Client: The most distinctive residue of this site is an isoleucine on one of the target's helices, with side chains from two binder helices gathered around it. The target is a copper amine oxidase-like N-terminal domain-containing protein from Lentisphaera, with this sequence: MRKNILIFALLSALSFSCINTPANLKNEEGQYVARNGKVIVHLDKQATDLFYPSLKYLADDLGAQITYSSKTKLAMQGKLDKGYEVSIELEQKLKSVCEVRVYSSRHKKPNDILSNQVISELLPLLQ

The starting design is a 90-residue helical minibinder: SEEEELEEVLEEMAELLEEAEELYYRTGSEEVFELAMKVQKNYLKFKKIMRRRRRRRERGEEPDEEDDEELEEIAEEFQEALEEYKRFRQ

Here is the predicted structure of the unmutated complex.
């Protein structure tokens, strides 16, 4: 991927997307595609209802060691082997719209592969 | 031992995953991206089954034959992914 093109496109998107940032688009295979380690999805749900199901997924299905969780901030973080880390944040954007943000890294570098895999497994459990 | 063999497979999967991830970020290849996605999925599933097997042992339960079958299937898929990756690298 060419960095210069991505940087210019990203700056343009940031200038007008502050309230209704769209979710990541699905590719032809119906998968969300992470960018810079992050996938953003919007659900017609209440963020407070999604907190514990997301935490359970991170701990039980993904098998992460939970290193942070806060129901007040609606955020959680877990560590896996081989330097992987996963963060999940939930935010009520509108009365009926919850934003789910997944960020993954490996050795502190953004990791698109893991984030894409996490969101593909998590979303069915949240709907 | 069987446990040591499974851990070795898991380590090989982790190594392939790291190499595929690096190749993807260097080249932008969609084929390498799809390969890395398959290896990541298999790696996570393999680990999940191994955790399930460990919990059964800790509870004193007998091994589940279906877990062994799933692990074998994933290992076969991994071998196929490894051969595919070698073709990308020559």
């Amino acid at each position: 991927m060419r960095k210069n093109i991505l940087i210019f496109a990203l700056l343009s998107a940031l200038s007008f997307s502050c309230i209704n940032t769209p979710a990541n688009l699905k590719n032809e295979e119906g998968q969300y595609v992470a960018r810079n380690g992050k996938v953003i999805v919007h659900l017609d749900k209440q963020a407070t209802d999604l907190f514990y199901p997301s935490l359970k997924y991170l701990a039980d299905d993904l098998g992460a060691q939970i290193t942070y969780s806060s129901k007040t901030k609606l955020a959680m973080q877990g560590k896996l082997d081989k330097g992987y880390e996963v963060s999940i944040e939930l935010e009520q954007k509108l009365k009926s719209v919850c934003e789910v943000r997944v960020y993954s890294s490996r050795h502190k570098k953004p990791n698109d592969i893991l984030s894409n895999q996490v969101i593909s497994e998590l979303l069915p459990l949240l709907q | 031992s069987e446990e040591e063999e499974l851990e070795e497979v898991l380590e090989e999967m982790a190594e392939l995953l790291e190499e595929a991830e690096e190749l993807y970020y260097r080249t932008g290849s969609e084929e390498v991206f799809e390969l890395a996605m398959k290896v990541q999925k298999n790696y996570l599933k393999f680990k999940k089954i191994m955790r399930r097997r460990r919990r059964r042992r800790e509870r004193g339960e007998e091994p589940d034959e279906e877990d062994d079958e799933e692990l074998e299937e994933i290992a076969e898929e991994f071998q196929e992914a490894l051969e595919e990756y070698k073709r990308f690298r020559q």

Consultant: That isoleucine is the target's Ile113, and the binder faces it with helices 1 and 2. Every structure and effect we discuss is a model's prediction, plausible but not verified by measurement.

Client: The binder's Glu21, on helix 1, hydrogen-bonds to the target's Tyr84 and Asn111, forms a salt bridge with Arg106 and rests against Ile113. Is Glu21Asp an upgrade?

Consultant: No, it's a large predicted downgrade, and the starting sequence remains the working design. The model no longer places the binder with confidence. Aspartate keeps the charge but is one carbon shorter, so it probably cannot reach the same partners.

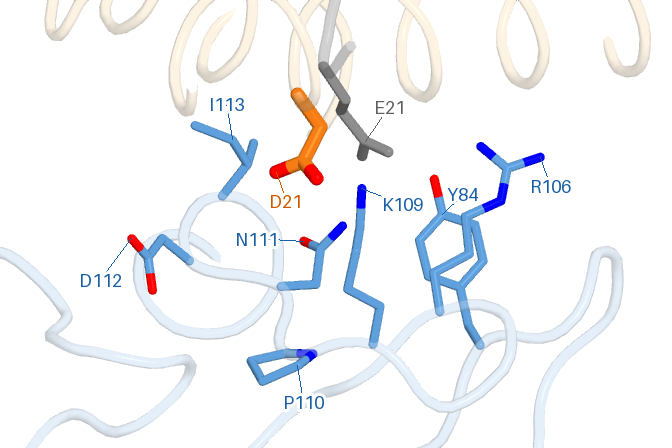
Glu21Asp near the target's Tyr84, Arg106, Asn111 and Ile113, with the old side chain gray, the new one orange and target residues blue. Throughout, dashed lines are the polar contacts of just the one model drawn; the description keeps to bonds found in a majority of the models.

Client: Glu8, also on the binder's helix 1, has no lasting contact with the target. Would you expect Glu8Ala to loosen the hold?

Consultant: No, the predicted hold is about the same. Alanine makes no steady contact either, which likely explains the indifference. The working design keeps Glu8.

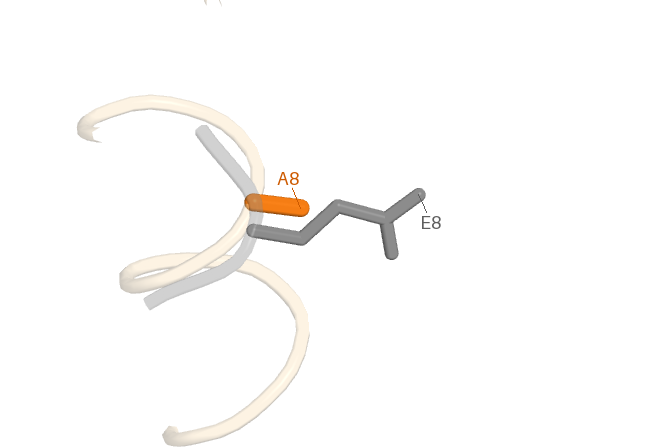
Glu8Ala, with no target residue near enough to draw.

Client: The binder's Glu18, on helix 1, lies against the target's Arg106 and forms a salt bridge with it. Would binding be better or worse after Glu18Val?

Consultant: Better, by prediction, so Val18 enters the working design. Valine still leans on Arg106, without the charge pairing. The binder's Glu21 also loses its salt bridge to Arg106, but gains packing against Tyr84. A compact nonpolar group may suit the hydrocarbon part of that arginine while letting Glu21 settle differently.

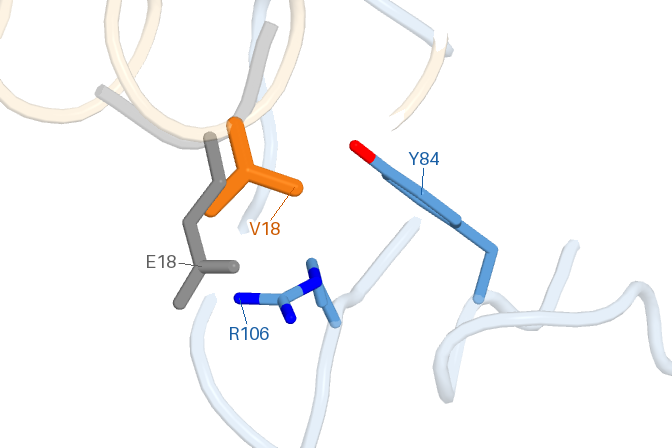
Glu18Val beside the target's Tyr84 and Arg106.

Client: On helix 2, the binder's Met37 lies across the target's Ile113, Asn116 and Gln117. Is Met37Ile likely to hurt the interaction?

Consultant: Yes, it likely hurts a great deal, so Met37 stays. Isoleucine keeps Ile113 and Asn116 but loses Gln117, and the binder's Phe33 loses touch with Asn116. A shorter, branched side chain probably cannot follow the target's helix as flexible methionine does.

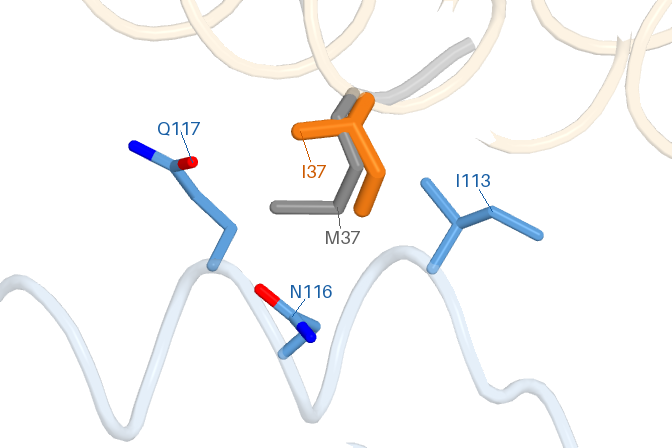
Met37Ile against the target's Ile113, Asn116 and Gln117.

Client: The binder's Arg51, farther along helix 2, hydrogen-bonds to the backbone of the target's Asp60 and Asp61. Does Arg51Lys improve affinity?

Consultant: No, predicted affinity drops sharply, and we keep arginine. Lysine finds no steady partner despite carrying the same charge. Arginine's broad guanidinium group can donate hydrogen bonds to several backbone carbonyls at once, which lysine's single amino group probably cannot match here.

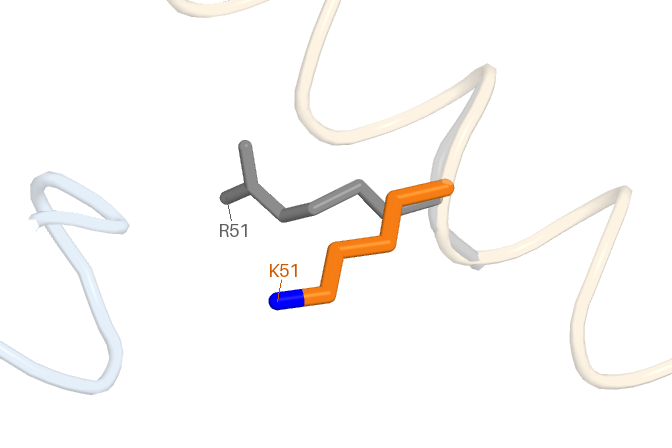
Arg51Lys, with the old binder laid onto the new pose and no target residue near enough to draw.

Client: Leu44, on the binder's helix 2, sits against the target's Leu62. Is Leu44Tyr an upgrade over the working design?

Consultant: No, it's predicted to be a severe downgrade, so Leu44 stays. The variant has no reliable bound arrangement. My inference is that a rigid ring with a polar tip is a poor fit for a spot where two leucines meet.

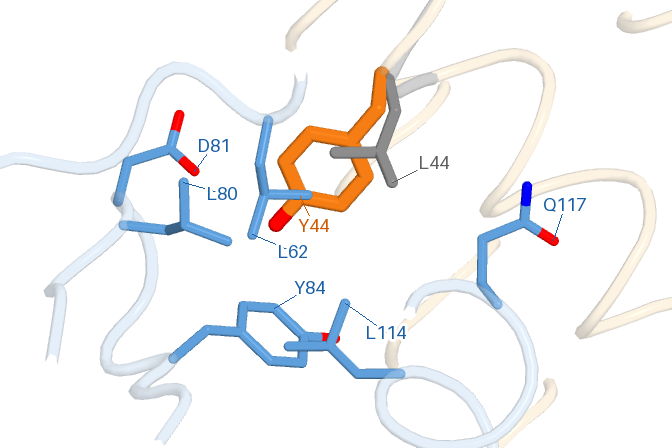
Leu44Tyr laid onto the earlier pose, among the target's Leu62, Leu80, Asp81, Tyr84, Leu114 and Gln117.

Client: The binder's Lys48, on helix 2, forms a salt bridge with the target's Asp61. Would you expect Lys48Arg to loosen the hold?

Consultant: No, it's predicted to tighten it, and Arg48 joins Val18 in the working design. Arginine lies against Asp61, hydrogen-bonds to its backbone and forms a salt bridge with the target's Glu121. Its longer reach and broader tip probably help by linking two separate target helices, although the binder's Phe33 loses its contact with Asn116.

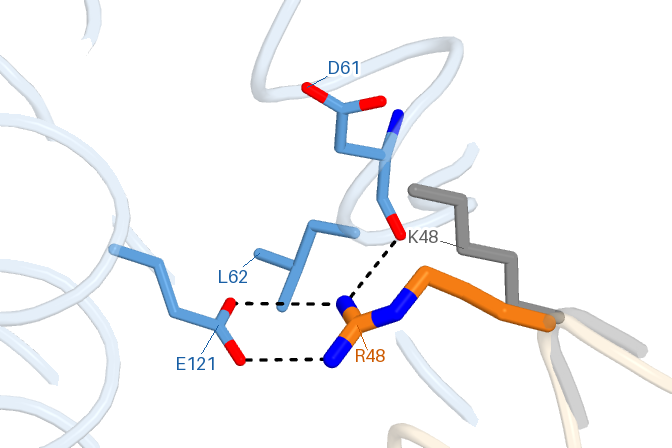
Lys48Arg with the target's Asp61, Leu62 and Glu121.

Client: Ala36, on the binder's helix 2, touches the target's Ile113. Better or worse after Ala36Val?

Consultant: Much worse, apparently, with no dependable pose in the prediction. Ala36 stays. Extra hydrophobic surface helps only where there is room, and valine's branches may keep the helix from sitting close to Ile113.

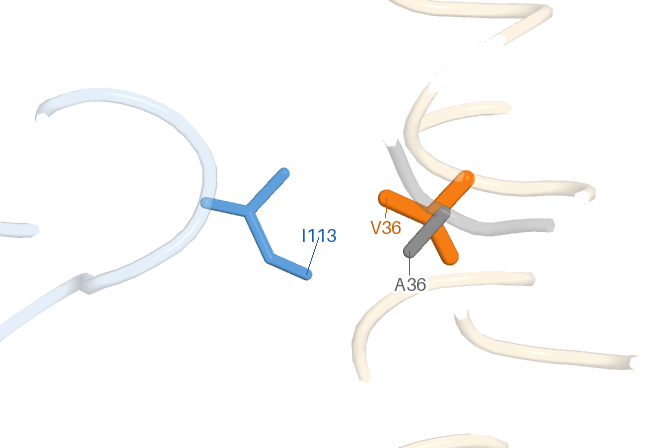
Ala36Val next to the target's Ile113.

Client: The binder's Leu10, on helix 1, makes no consistent contact with the target. Is Leu10Tyr likely to hurt?

Consultant: No, the predicted interaction stays about the same, and the replacement isn't kept. Tyrosine does hydrogen-bond to the target's Asp81, and the binder's Gln40 picks up Leu114, while its Glu30 comes near the like-charged Glu29. A hydrogen bond at the edge of an interface may gain little over bonding to water.

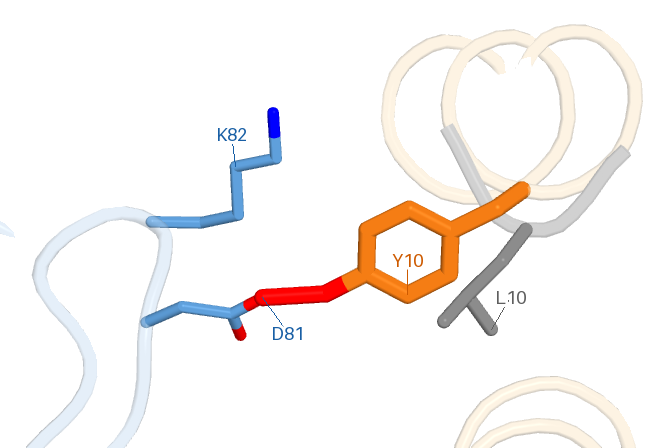
Leu10Tyr near the target's Asp81 and Lys82.

Client: The binder's Val18 rests on the target's Arg106. With Arg48 now in place, does going back with Val18Glu improve affinity?

Consultant: No, predicted affinity drops, so valine stays. The salt bridge to Arg106 returns, as does the binder's Phe33 contact with Asn116, but Glu21 stops packing against Tyr84. In both directions, then, the preferred design has valine and that Tyr84 contact, which suggests the local fit is worth more than this charge pair.

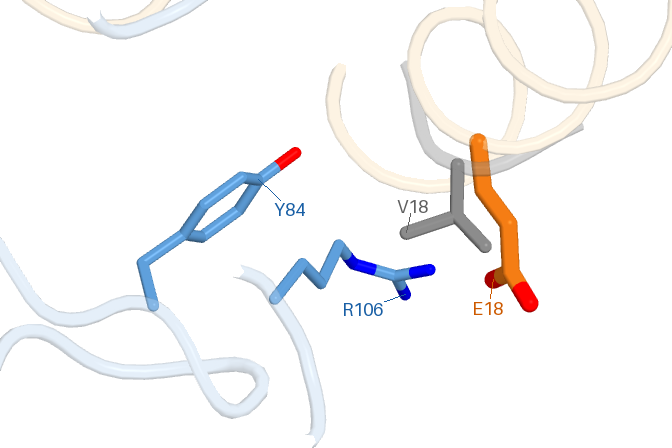
Val18Glu beside the target's Tyr84 and Arg106.

Client: Glu70, on the binder's helix 3, has no stable contact with the target. Is Glu70Asp an upgrade?

Consultant: No, it's a sideways move in the prediction, and Glu70 stays. Aspartate doesn't engage the target either, so side-chain length probably matters little here.

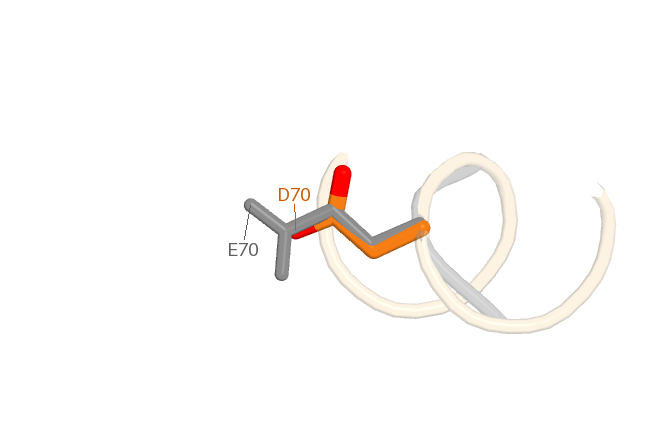
Glu70Asp, with no target residue within drawing range.

Client: In the working design, the binder's Glu21 hydrogen-bonds to the target's Tyr84 and Asn111 and presses on Tyr84 and Ile113. Would you expect Glu21Met to loosen the hold?

Consultant: Yes, the modelled hold loosens greatly, and the binder's placement becomes uncertain. We keep glutamate. Methionine has comparable length but no carboxylate, so it likely cannot replace those hydrogen bonds.

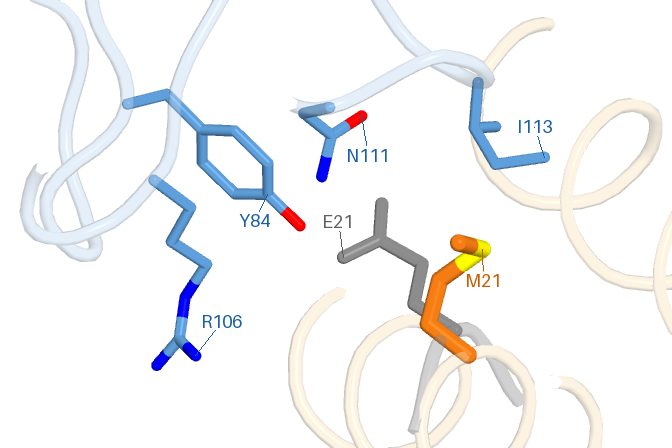
Glu21Met laid onto the earlier pose, with the target's Tyr84, Arg106, Asn111 and Ile113.

Client: Back to the binder's Ala36, which touches the target's Ile113. Would binding be better or worse after Ala36Gln?

Consultant: It's predicted to be far worse, so alanine stays. Again no trustworthy pose emerges. Glutamine is polar and flexible where valine is nonpolar and branched, but both are larger than alanine, which points to a lack of space.

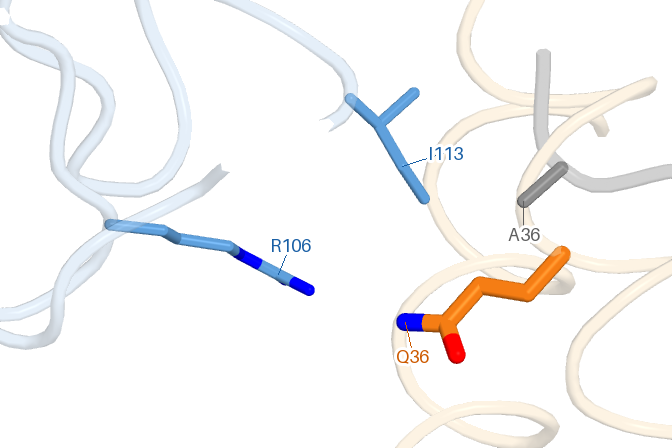
Ala36Gln near the target's Arg106 and Ile113.

Client: Is Glu21Arg likely to hurt, given the binder glutamate's hydrogen bonds to the target's Tyr84 and Asn111 and its contact with Ile113?

Consultant: Yes, it likely hurts badly, and it isn't adopted. The model cannot settle on a complex. Arginine offers donors in place of acceptors and would bring positive charge near the target's Arg106. Together with aspartate and methionine, this suggests the position needs both glutamate's reach and its carboxylate.

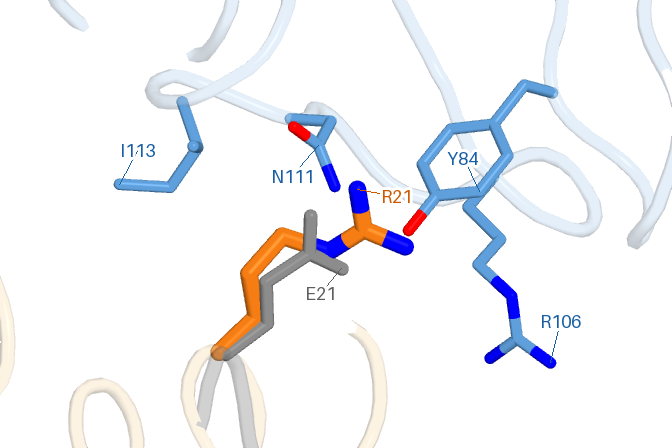
Glu21Arg laid onto the earlier pose, with the target's Tyr84, Arg106, Asn111 and Ile113.

Client: Does Ala36Pro, where the binder's alanine meets the target's Ile113, improve affinity?

Consultant: No, computed affinity falls steeply, and Ala36 remains. Proline still touches Ile113 and the binder's Gln40 gains Leu114, but the binder shifts on the target. Proline adds bulk and lacks the backbone hydrogen a helix needs, so it may both crowd the contact and distort helix 2.

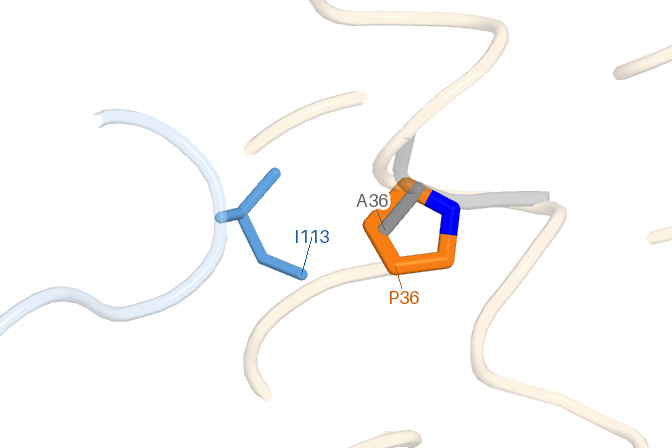
Ala36Pro by the target's Ile113, with the old binder laid onto the new pose.

Client: The binder's Arg51 still bonds to the backbone of the target's Asp60 and Asp61. Is Arg51Ala an upgrade?

Consultant: No, it's a major predicted downgrade, so Arg51 stays. Alanine holds no contact and the pose moves. A new hydrogen bond from the binder's Tyr25 to the target's Asp112 doesn't make up for it. As with lysine, the likely cost is losing the backbone bonds that secure this end of helix 2.

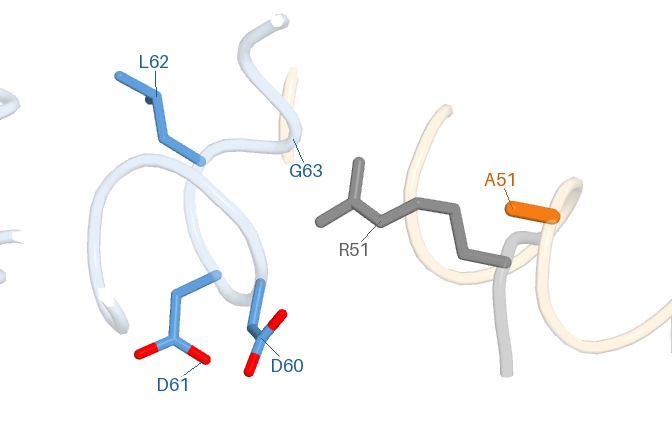
Arg51Ala opposite the target's Asp60, Asp61, Leu62 and Gly63.

Client: The binder's Arg48 lies on the target's Asp61, bonds to its backbone and pairs with Glu121. Would you expect Arg48Gln to loosen the hold?

Consultant: Yes, it's predicted to loosen markedly, and we keep Arg48. Glutamine only grazes Asp61 and loses Glu121, though the binder's Phe33 regains Asn116. This acidic patch seems to want a long, positive side chain: lysine serves, arginine serves better, and shorter, neutral glutamine falls well behind.

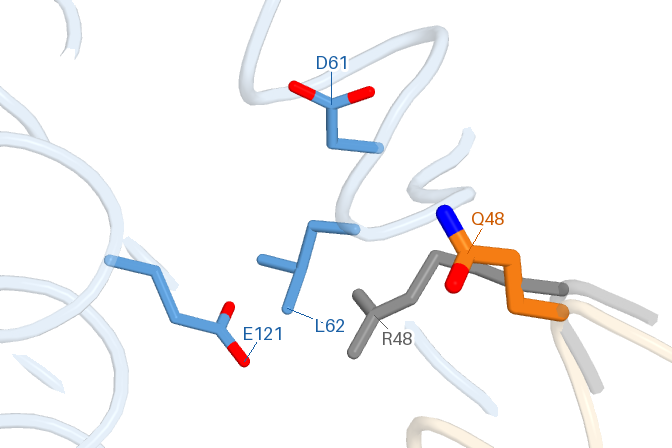
Arg48Gln with the target's Asp61, Leu62 and Glu121.

Client: Gln40, on the binder's helix 2, lies against the target's Ile113 and Gln117. Better or worse after Gln40Met?

Consultant: Better, the model predicts, and Met40 goes into the working design. Methionine keeps both contacts and adds the target's Tyr84 and Leu114. Those surroundings are largely hydrophobic, so a flexible nonpolar chain probably fills them without the cost of burying an amide.

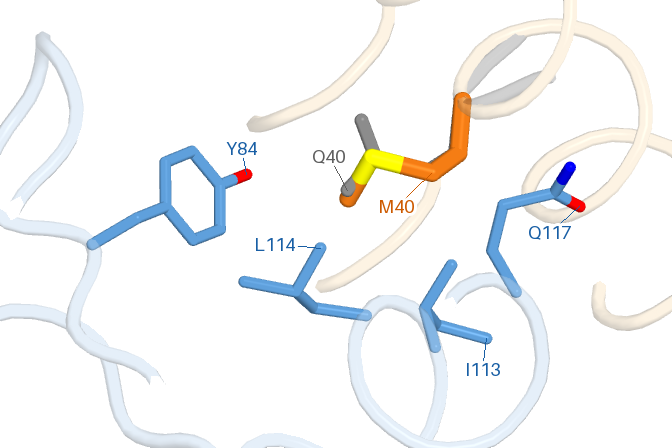
Gln40Met among the target's Tyr84, Ile113, Leu114 and Gln117.

Client: The binder's Ala14, on helix 1, touches the target's Lys82. Is Ala14Leu likely to hurt the interaction?

Consultant: Yes, it likely does, so Ala14 stays. Leucine still touches Lys82 and shows no new partner, but the pose shifts. The contacts alone don't explain the loss; the extra bulk may nudge the binder out of place.

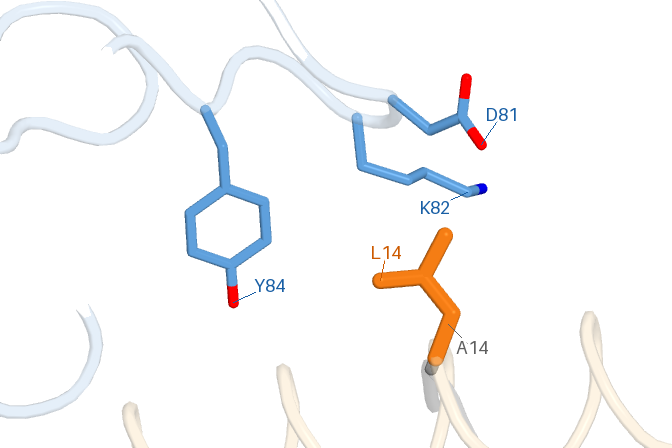
Ala14Leu near the target's Asp81, Lys82 and Tyr84.

Client: Which design is best overall?

Consultant: The one carrying Glu18Val, Gln40Met and Lys48Arg. It is predicted to bind far better than the start, with a confidently modelled interface. Its sequence is: SEEEELEEVLEEMAELLVEAEELYYRTGSEEVFELAMKVMKNYLKFKRIMRRRRRRRERGEEPDEEDDEELEEIAEEFQEALEEYKRFRQ

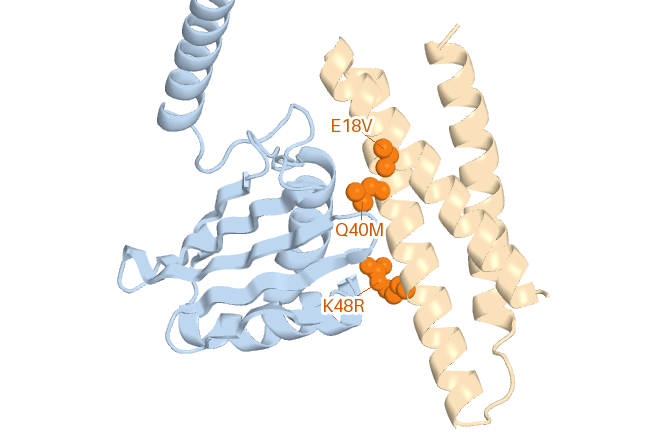
The whole final complex, with the target pale blue, the binder pale orange and the side chains that differ from the start as orange spheres.

Client: So what does this target want from a binder?

Consultant: The predictions favor a close fit around the target's Ile113, with small Ala36 and flexible methionines at binder positions 37 and 40, the latter reaching Tyr84 and Leu114. They favor Leu44 against the target's Leu62, valine over glutamate at position 18 against Arg106, and alanine over leucine at position 14 against Lys82.

The polar contacts appear just as selective. The binder's Glu21 has the length and chemistry to bond with the target's Tyr84 and Asn111. Arginine is preferred at position 48, spanning Asp61 and Glu121, and at position 51, holding the backbone of Asp60 and Asp61. The binder's Glu11, Leu17, Tyr25, Phe33, Lys41 and Lys47 also make contact, but no variant probes them, and the replacements at positions 8, 10 and 70 make little predicted difference.

The predictions argue against added bulk or proline at position 36, isoleucine at 37 and tyrosine at 44. They also warn against treating same-charge swaps as harmless at 21 and 51, or assuming that an extra salt bridge or hydrogen bond makes a better design.